# A nanobody against the helical face of ATP synthase subunit delta

This site on ATP synthase subunit delta from Bacillaceae posed a problem of mixed chemistry. Its helices exposed glutamates and a lysine right beside nonpolar side chains, with polar loops and strands at the margins. A binder had to cover the greasy patches while leaving the charged groups either paired or in water.

Target sequence: MSKANVAKRYAEALFQIGKEKETLDHLEPELLTVKEVFESNDAFLKYLQHPQVELEKKKQLLRTAFDGFSSDVLNTLSLLVDRHNQAIVPEVIEHFITLKNELQKVAVATVYTVRELTEEEQVSLKKVFVQRLEVKEVKINQVIDSTVLGGVRIKIGNTVYDGTLKGKLDRLERQIVTAN

Starting nanobody (VHH): QVQLVESGGGSVQAGGSLRLSCAASGRTSSIFLMAWFRQAPGKERENVAVIYSPVKYTYYAESVKGRFTISRDNAKNTVYLQMNSLKPEDTAVYYCAAKERRKNYDDPPPEYKYWGQGTQVTVSS

Computed backbone of the complex, before any changes:
């Protein structure tokens, strides 16, 4: 079984628990914090993977670092450590968030521009894509990218709206900015 | 934007102790972790210790583990590095650094965006 399939199975199990307990909204911020910890410095994962560190000490690290987090989160992390799958924790969390967004009709738009969007521009962009995608909410992820000079690139799922696609971009630019 | 200011450096004999401070100011609520780095003459800058903001986790380089302690005073937005049992090999310019929390879960991991000007620590034989 591939690492991606293993991560998917853990995410689905945790997601189902969160659905049944109606705790999805409580679990998400905790999971995002866990992901940030795993990805911010190699040392946390290296400790969890270290063959000379006793399993109970690895679990104690999790309980101490994430003190006060949901037992479902802590138990999921402990299971991943038990199975030597701690390296896939970020992927588990990404898949969980994808499942939650799908259930709640939330789309994530990654917007590549040469400058940050204003609050007004973000609101207008969200309104356009809420209508276009027929979802309840759009969350904007901004990426400053100098290679998109004079334009904007928007990625939603596997679909990319490129600045070179004039017809689609003209409508968006009228609602965000009058000129670049 | 965030400003970081180190203090507490100086000269000490081997076996002595020093306590470095890093005061953060500005929009500090965006900071996810703070770290101490050091750079000895002729060597690359290296990470010495890290402290995370939202969780109870600290990291230490193997060369300082057991001798250095990183801690935080949230009320003062200040991070400390207590350096005990100092060795001549600890001689370096010590830098405070910080990473911001990413805006979205699928952003690439952030880099150390904010750096202090550094404080000299000299440990004589």
């Amino acid at each position: 079984m591939s690492k991606a399939n293993v991560a998917k199975r853990y995410a689905e199990a945790l997601f189902q628990i969160g659905k049944e307990k109606e705790t999805l909204d409580h679990l998400e911020p905790e999971l995002l914090t866990v992901k940030e910890v795993f990805e911010s410095n190699d040392a946390f994962l290296k400790y969890l993977q270290h063959p000379q560190v006793e399993l109970e000490k690895k679990k104690q690290l999790l309980r101490t670092a994430f003190d006060g987090f949901s037992s479902d989160v802590l138990n999921t992390l402990s299971l991943l450590v038990d199975r030597h799958n701690q390296a896939i924790v970020p992927e588990v969390i990404e898949h969980f968030i994808t499942l939650k967004n799908e259930l709640q009709k939330v789309a994530v738009a990654t917007v590549y521009t040469v400058r940050e969007l204003t609050e007004e521009e973000q609101v207008s962009l969200k309104k356009v894509f809420v209508q276009r995608l027929e979802v309840k909410e759009v969350k904007i992820n901004q990426v400053i990218d100098s290679t998109v000079l004079g334009g904007v690139r928007i990625k939603i799922g596997n679909t990319v709206y490129d600045g070179t696609l004039k017809g689609k971009l003209d409508r968006l630019e009228r609602q965000i900015v009058t000129a670049n | 934007q965030v400003q970081l200011v180190e203090s507490g450096g100086g000269s000490v004999q081997a076996g002595g102790s020093l306590r470095l401070s890093c005061a953060a100011s500005g929009r500090t609520s965006s900071i996810f972790l703070m770290a101490w780095f050091r750079q000895a003459p002729g060597k690359e800058r290296e990470n010495v210790a890290v402290i995370y903001s939202p969780v109870k986790y600290t990291y230490y380089a193997e060369s300082v583990k057991g001798r250095f302690t990183i801690s935080r005073d949230n009320a003062k937005n200040t991070v400390y590095l207590q350096m005990n049992s100092l060795k001549p090999e600890d001689t370096a310019v010590y830098y405070c650094a910080a990473k911001e929390r990413r805006k979205n879960y699928d952003d690439p991991p952030p880099e150390y965006k904010y750096w202090g000007q550094g404080t000299q620590v000299t440990v004589s034989s």

Every structure and every judgment of binding here came from computational prediction, not from measurement. Residues are numbered sequentially along each chain, without an antibody numbering scheme. Each mutant was built on, and compared with, the best design up to that point, called the reference.

## The tyrosines at 105 and 57

Swapping in Tyr105→Val was predicted to leave the nanobody a weaker binder. This CDR3 tyrosine lay against target Leu32, Glu94 and Ile97 and made a backbone hydrogen bond with target Lys35. Valine kept all of that and also packed against Lys35, so no missing partner explained the result. A short, branched side chain may simply have covered the patch less fully than a ring.

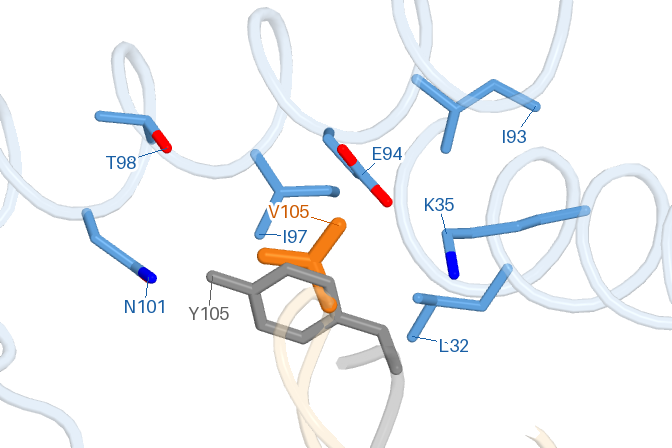
Tyr105→Val near target Leu32, Lys35, Glu94 and Ile97, with the old side chain gray, the new one orange and target residues blue. These views use one predicted model apiece and draw its polar contacts as dashes; the text goes by what most predictions agree on, which may be fewer bonds.

The Tyr57→Phe mutant, set against the reference, was a stronger binder in the prediction. In CDR2, the tyrosine rested on target Phe44 and Leu61, and phenylalanine extended that contact to Ala43. Removing the hydroxyl plausibly let the ring settle differently on this nonpolar patch in this design. CDR3 also gained packing, with Arg101, Arg102 and Tyr105 meeting target Glu36, Glu39 and Lys35, respectively. This mutant became the reference.

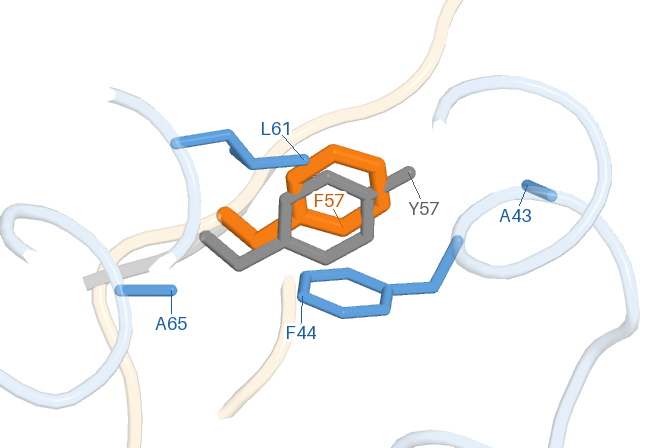
Tyr57→Phe beside target Ala43, Phe44, Leu61 and Ala65.

The calculations indicated that Tyr105→Val, now made alongside Phe57, disfavored complex formation. Valine retained the tyrosine's partners, although binder Arg102 stopped packing against target Glu39. A similar result in a second background strengthened the inference that the size or shape of the ring mattered.

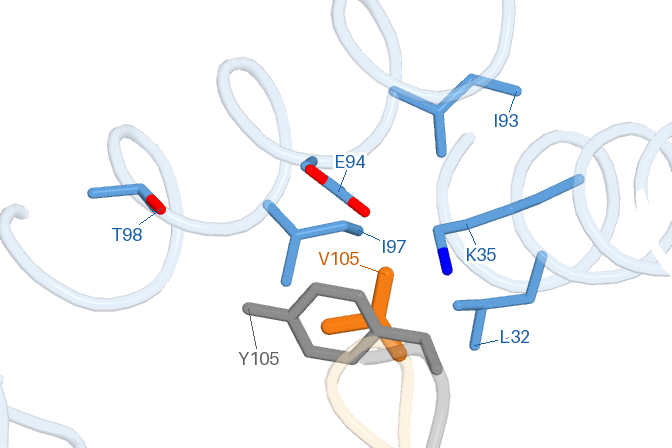
Tyr105→Val among target Leu32, Lys35, Ile93, Glu94, Ile97 and Thr98.

## The margins of CDR3

Taken together, Asn104→Ser and Pro110→Leu appeared to disfavor binding in the model. Serine preserved the hydrogen bond and packing that Asn104 made with Asn141, on a target strand. Leucine lost the proline's contact with target Ser40, and binder Tyr105 came away from the side of target Lys35. Removing a proline could have loosened the loop, but this mutant could not separate the two mutations.

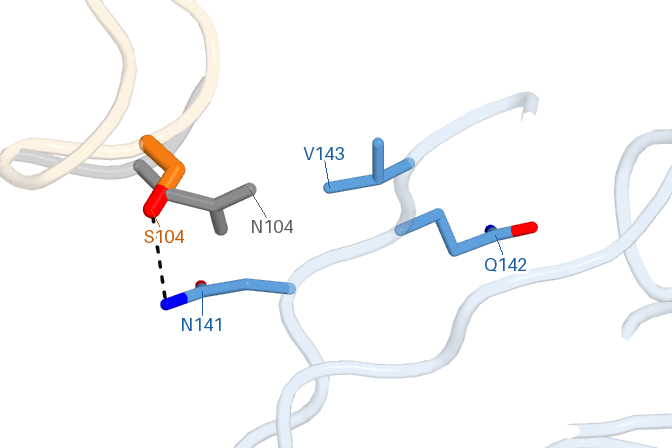
Asn104→Ser next to target Asn141, Gln142 and Val143.

Frankly, the Pro109→Lys mutant looked like a step backward in predicted binding. The CDR3 proline only grazed target Glu39, and lysine did no more, forming no salt bridge despite its complementary charge. Binder Phe57 also lost its contact with target Ala43. The loop seemed to have given up a conformational restraint for nothing in return.

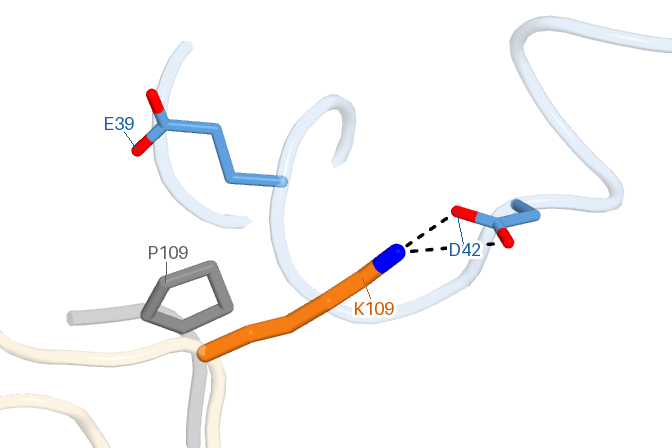
Pro109→Lys near target Glu39 and Asp42.

## CDR2 along the helices and the Asp67 loop

The binder carrying Tyr52→Arg and Pro110→Thr fell far short of the reference in predicted binding. Tyr52 in CDR2 had lain on target Val37, and Pro110 in CDR3 on Ser40. The mutant could not be placed on the target with confidence, so its contacts could not be read. A charge against valine and a more flexible CDR3 were both plausible liabilities, and neither was tested alone.

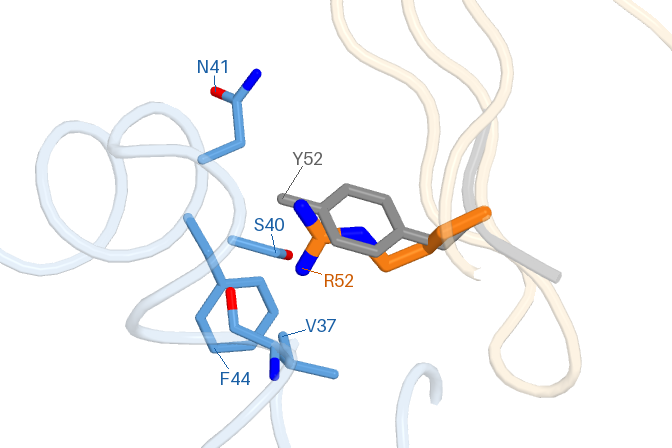
Tyr52→Arg, with the mutant laid onto the earlier design's pose, near target Val37, Ser40, Asn41 and Phe44.

Swapping in Lys56→Arg was expected to leave binding about the same. Both CDR2 side chains packed against target Thr64, and both kept the main-chain hydrogen bond to Ala65. Arginine lacked the lysine's salt bridge to target Asp67, while binder Asp106 gained a hydrogen bond to target Asn141. Either these changes offset each other or the salt bridge was worth little. The reference kept its lysine.

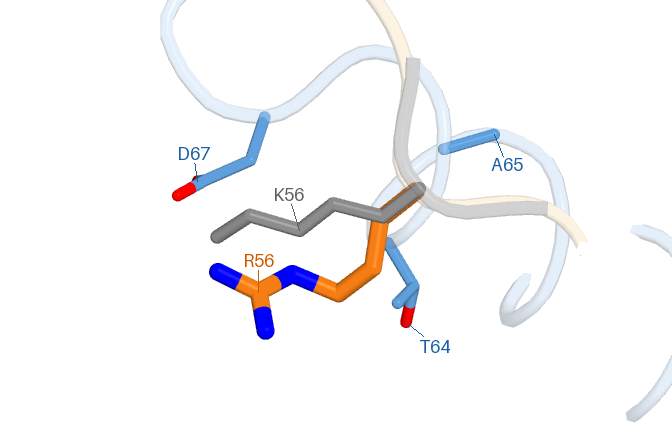
Lys56→Arg beside target Thr64, Ala65 and Asp67.

The mutant combining Pro54→Lys and Phe57→Tyr, set against the reference, was computed to be a stronger binder. Lys54 gave up the proline's contact with target Thr33 and found no stable partner, while the restored tyrosine kept Phe44 and Leu61 but lost Ala43. Nearby, binder Tyr52 gained a hydrogen bond to target Ser40, and Lys56 packed against target Asp67. In CDR3, Arg101 lost target Thr33 and Glu36, and Tyr105 lost target Leu32.

CDR2 may have reseated itself, or the added positive charge may have suited the acidic surface, but neither mutation could be credited alone. Both were carried forward in the new reference.

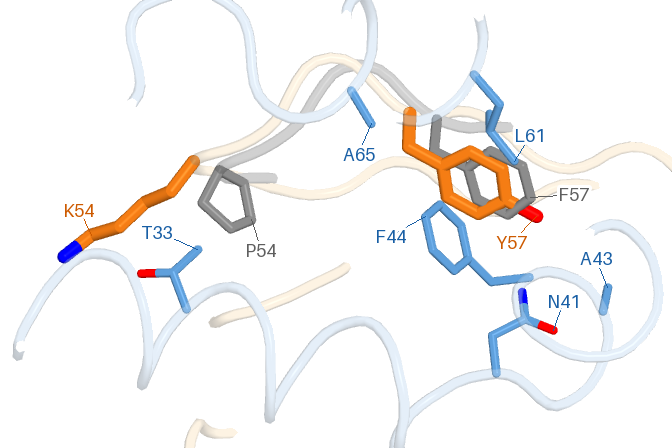
Pro54→Lys and Phe57→Tyr with target Thr33, Asn41, Ala43, Phe44, Leu61 and Ala65.

## Nonpolar patches and their polar surroundings

The calculations indicated that Tyr105→Lys disfavored complex formation. Lysine still touched target Glu94, without forming a salt bridge, but lost the packing on Ile97 and the backbone hydrogen bond with Lys35. Binder Arg102 also lost its packing and salt bridge with target Glu36. As with valine, the likely reading was that this patch preferred a broad ring, which may also have steadied the neighboring loop.

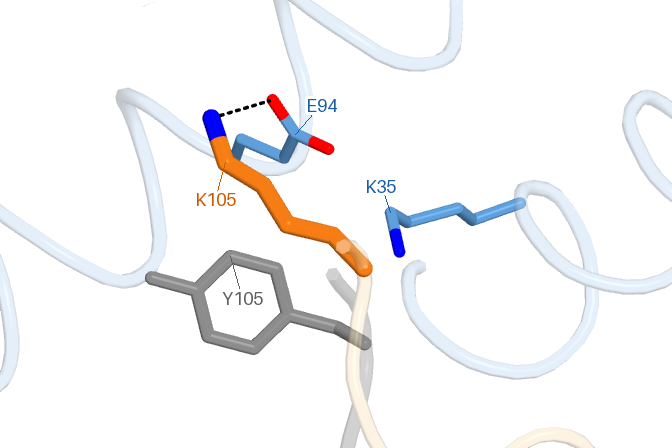
Tyr105→Lys near target Lys35 and Glu94, with the old binder laid onto the new pose.

Taken on its own, Val55→Pro appeared to disfavor binding severely in the prediction. This CDR2 valine had packed against target Val37 and Phe66, a natural hydrophobic match, and the proline mutant yielded no reliable docking arrangement. Proline restricts the backbone and removes an amide hydrogen, so it may have distorted both this contact and the adjacent main-chain bond from binder Lys56 to target Ala65.

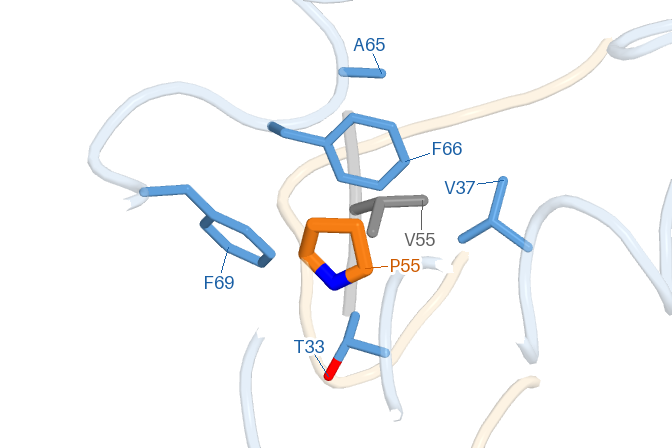
Val55→Pro among target Thr33, Val37, Ala65, Phe66 and Phe69.

The Lys103→Asn mutant looked like a wash in the model. The CDR3 lysine only brushed target Asn141 and Gln142, and asparagine made no persistent contact. That fitted a peripheral position whose charge contributed little, and the mutation was not kept.

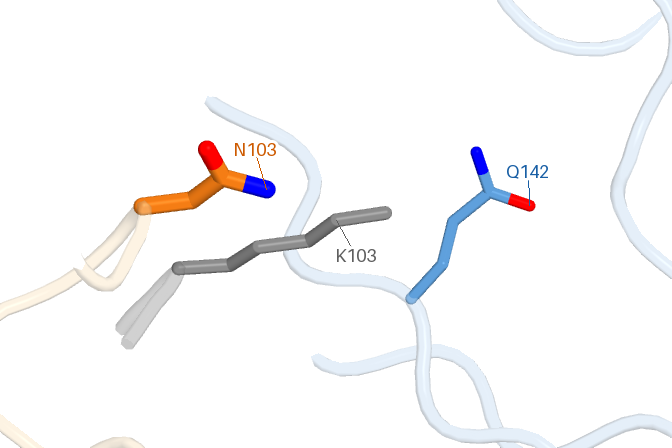
Lys103→Asn near target Gln142.

The binder carrying Tyr57→Phe and Asn104→Ser underperformed the reference in predicted binding. Phenylalanine held target Phe44 and Leu61, but this time did not reach Ala43. Serine still packed against target Asn141 but lost the hydrogen bond. That loss was a possible cause, although either mutation could have contributed.

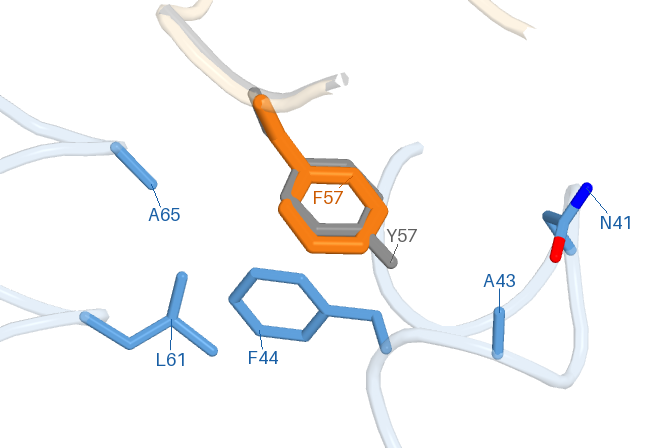
Tyr57→Phe with target Asn41, Ala43, Phe44, Leu61 and Ala65.

## CDR1 and the acidic helix

Swapping in Phe32→Leu was predicted to make the nanobody a stronger binder. The CDR1 phenylalanine had touched target Glu36 and Val37, whereas leucine touched only Glu36. The gains came in CDR3, where Arg101 packed against target Glu36, Tyr105 recovered the target's Leu32, and Asp106 hydrogen-bonded to target Asn141. The smaller side chain may have given CDR3 room to sit closer. This mutant became the reference.

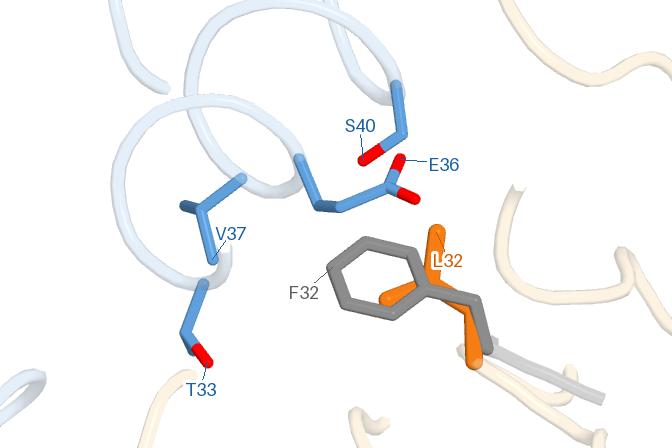
Phe32→Leu facing target Thr33, Glu36, Val37 and Ser40.

The Pro109→Gly mutant, set against that reference, was modelled as a weaker binder. The faint contact with target Glu39 disappeared, and binder Tyr105 no longer packed against target Lys35. Since lysine had also fared worse here, the proline probably mattered more for shaping CDR3 than for touching the target.

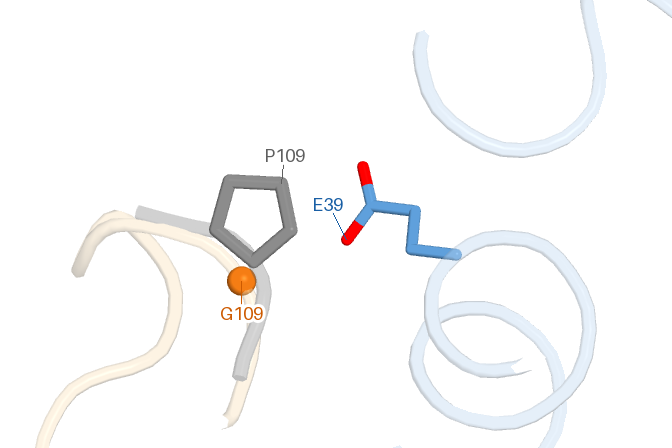
Pro109→Gly near target Glu39.

## The Ala43–Phe44 patch and the Asn141 strand

The calculations indicated that Tyr59→Thr disfavored complex formation. The CDR2 tyrosine had covered target Ala43, while threonine made only glancing contact with Asn41 and Ala43. Binder Tyr105 also lost its packing against target Lys35. Alanine projects very little, so the binder probably needed a long side chain to reach it.

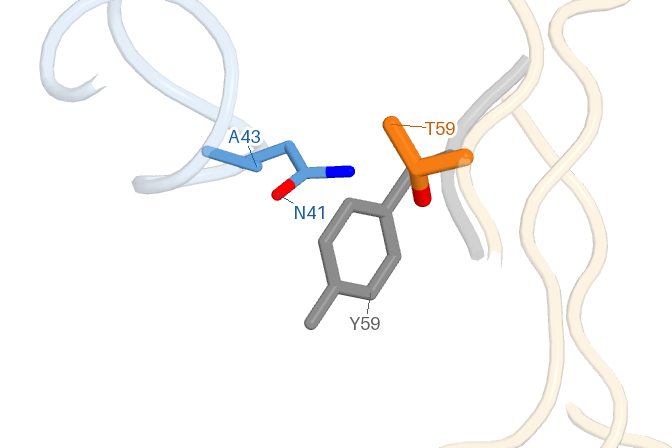
Tyr59→Thr beside target Asn41 and Ala43.

Taken on its own, Tyr57→Phe now appeared to disfavor predicted binding heavily. The ring kept target Phe44 and Leu61, again without gaining Ala43, while binder Arg101 and Tyr105 lost their packing on target Glu36 and Lys35. The local contacts did not explain so large a drop. The same mutation had helped when the binder carried Phe32 and Pro54, so its effect evidently depended on the surrounding loops.

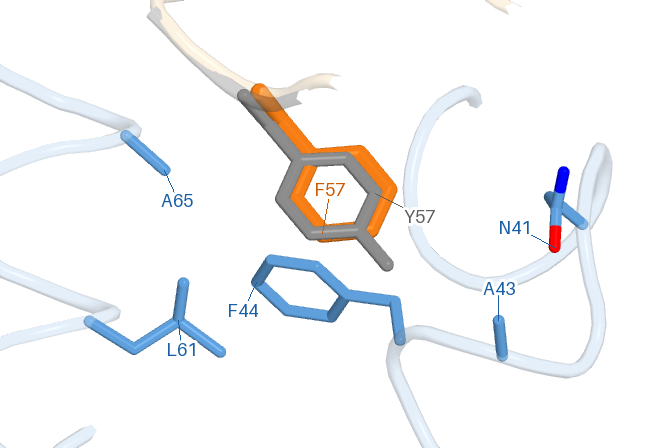
Tyr57→Phe near target Asn41, Ala43, Phe44, Leu61 and Ala65.

The Asn104→Ser mutant looked like a setback in the prediction. Serine kept both the hydrogen bond and the packing with target Asn141, but binder Asp106 lost its own bond to that residue, and Tyr105 left the target's Leu32. Every mutant containing Ser104 had fared worse, whether or not its hydrogen bond survived, which suggested that asparagine helped to position the loop.

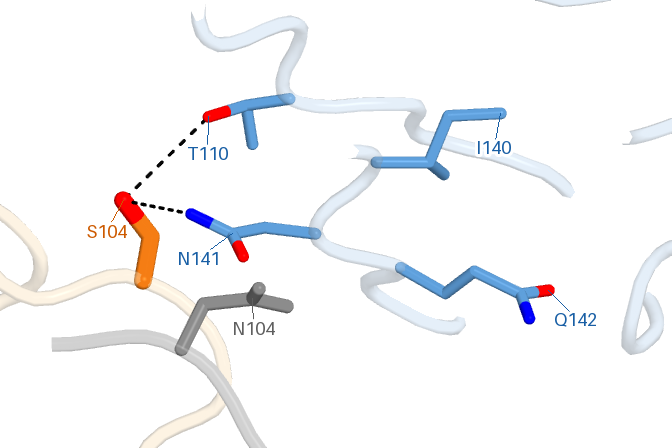
Asn104→Ser with target Thr110, Ile140, Asn141 and Gln142.

## What this surface asks of a binder

The best design overall differed from the start by Phe32→Leu and Pro54→Lys, with position 57 back at tyrosine. It was predicted to bind far better than the starting nanobody, through a confidently modelled interface.

Final sequence: QVQLVESGGGSVQAGGSLRLSCAASGRTSSILLMAWFRQAPGKERENVAVIYSKVKYTYYAESVKGRFTISRDNAKNTVYLQMNSLKPEDTAVYYCAAKERRKNYDDPPPEYKYWGQGTQVTVSS

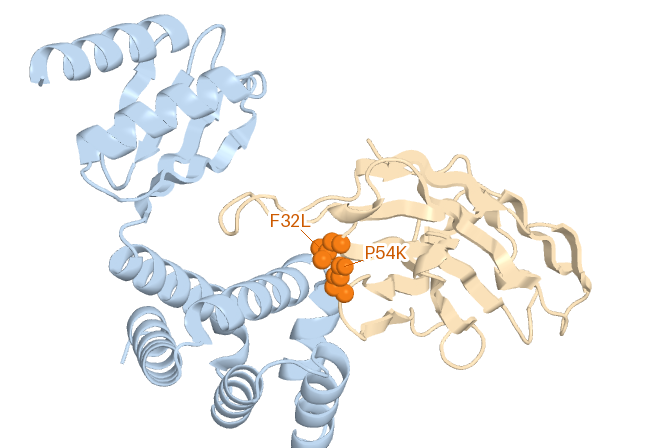
The whole final complex, with the target pale blue, the binder pale orange and side chains that differ from the start as orange spheres.

The predictions favored a CDR2 that covered the nonpolar patches, with Val55 on target Val37 and Phe66, Tyr57 on Phe44 and Leu61, and Tyr59 on Ala43. Binder Tyr52 lay on target Val37 and hydrogen-bonded to Ser40. Position 56 accepted lysine or arginine, both keeping the main-chain bond to target Ala65. In CDR1, leucine was preferred to phenylalanine at 32.

In CDR3, they favored an aromatic ring at 105 across target Leu32, Lys35, Glu94 and Ile97, asparagine at 104 beside target Asn141, and proline at 109. Binder Arg102 paired with target Glu36 and Glu39, Arg101 packed on Glu36, Lys99 bonded to the Ser40 backbone and Asp106 to Asn141, although none of these binder residues was mutated.

The models argued against proline at 55, valine or lysine at 105, shorter side chains at 59 and 104, lysine or glycine at 109, and phenylalanine at 57 once Leu32 and Lys54 were present. Replacing Tyr52 or Pro110 was suspect, though tested only in combination. Above all, they favored judging a mutation across the whole interface, since the changes that accompanied it often lay in another loop.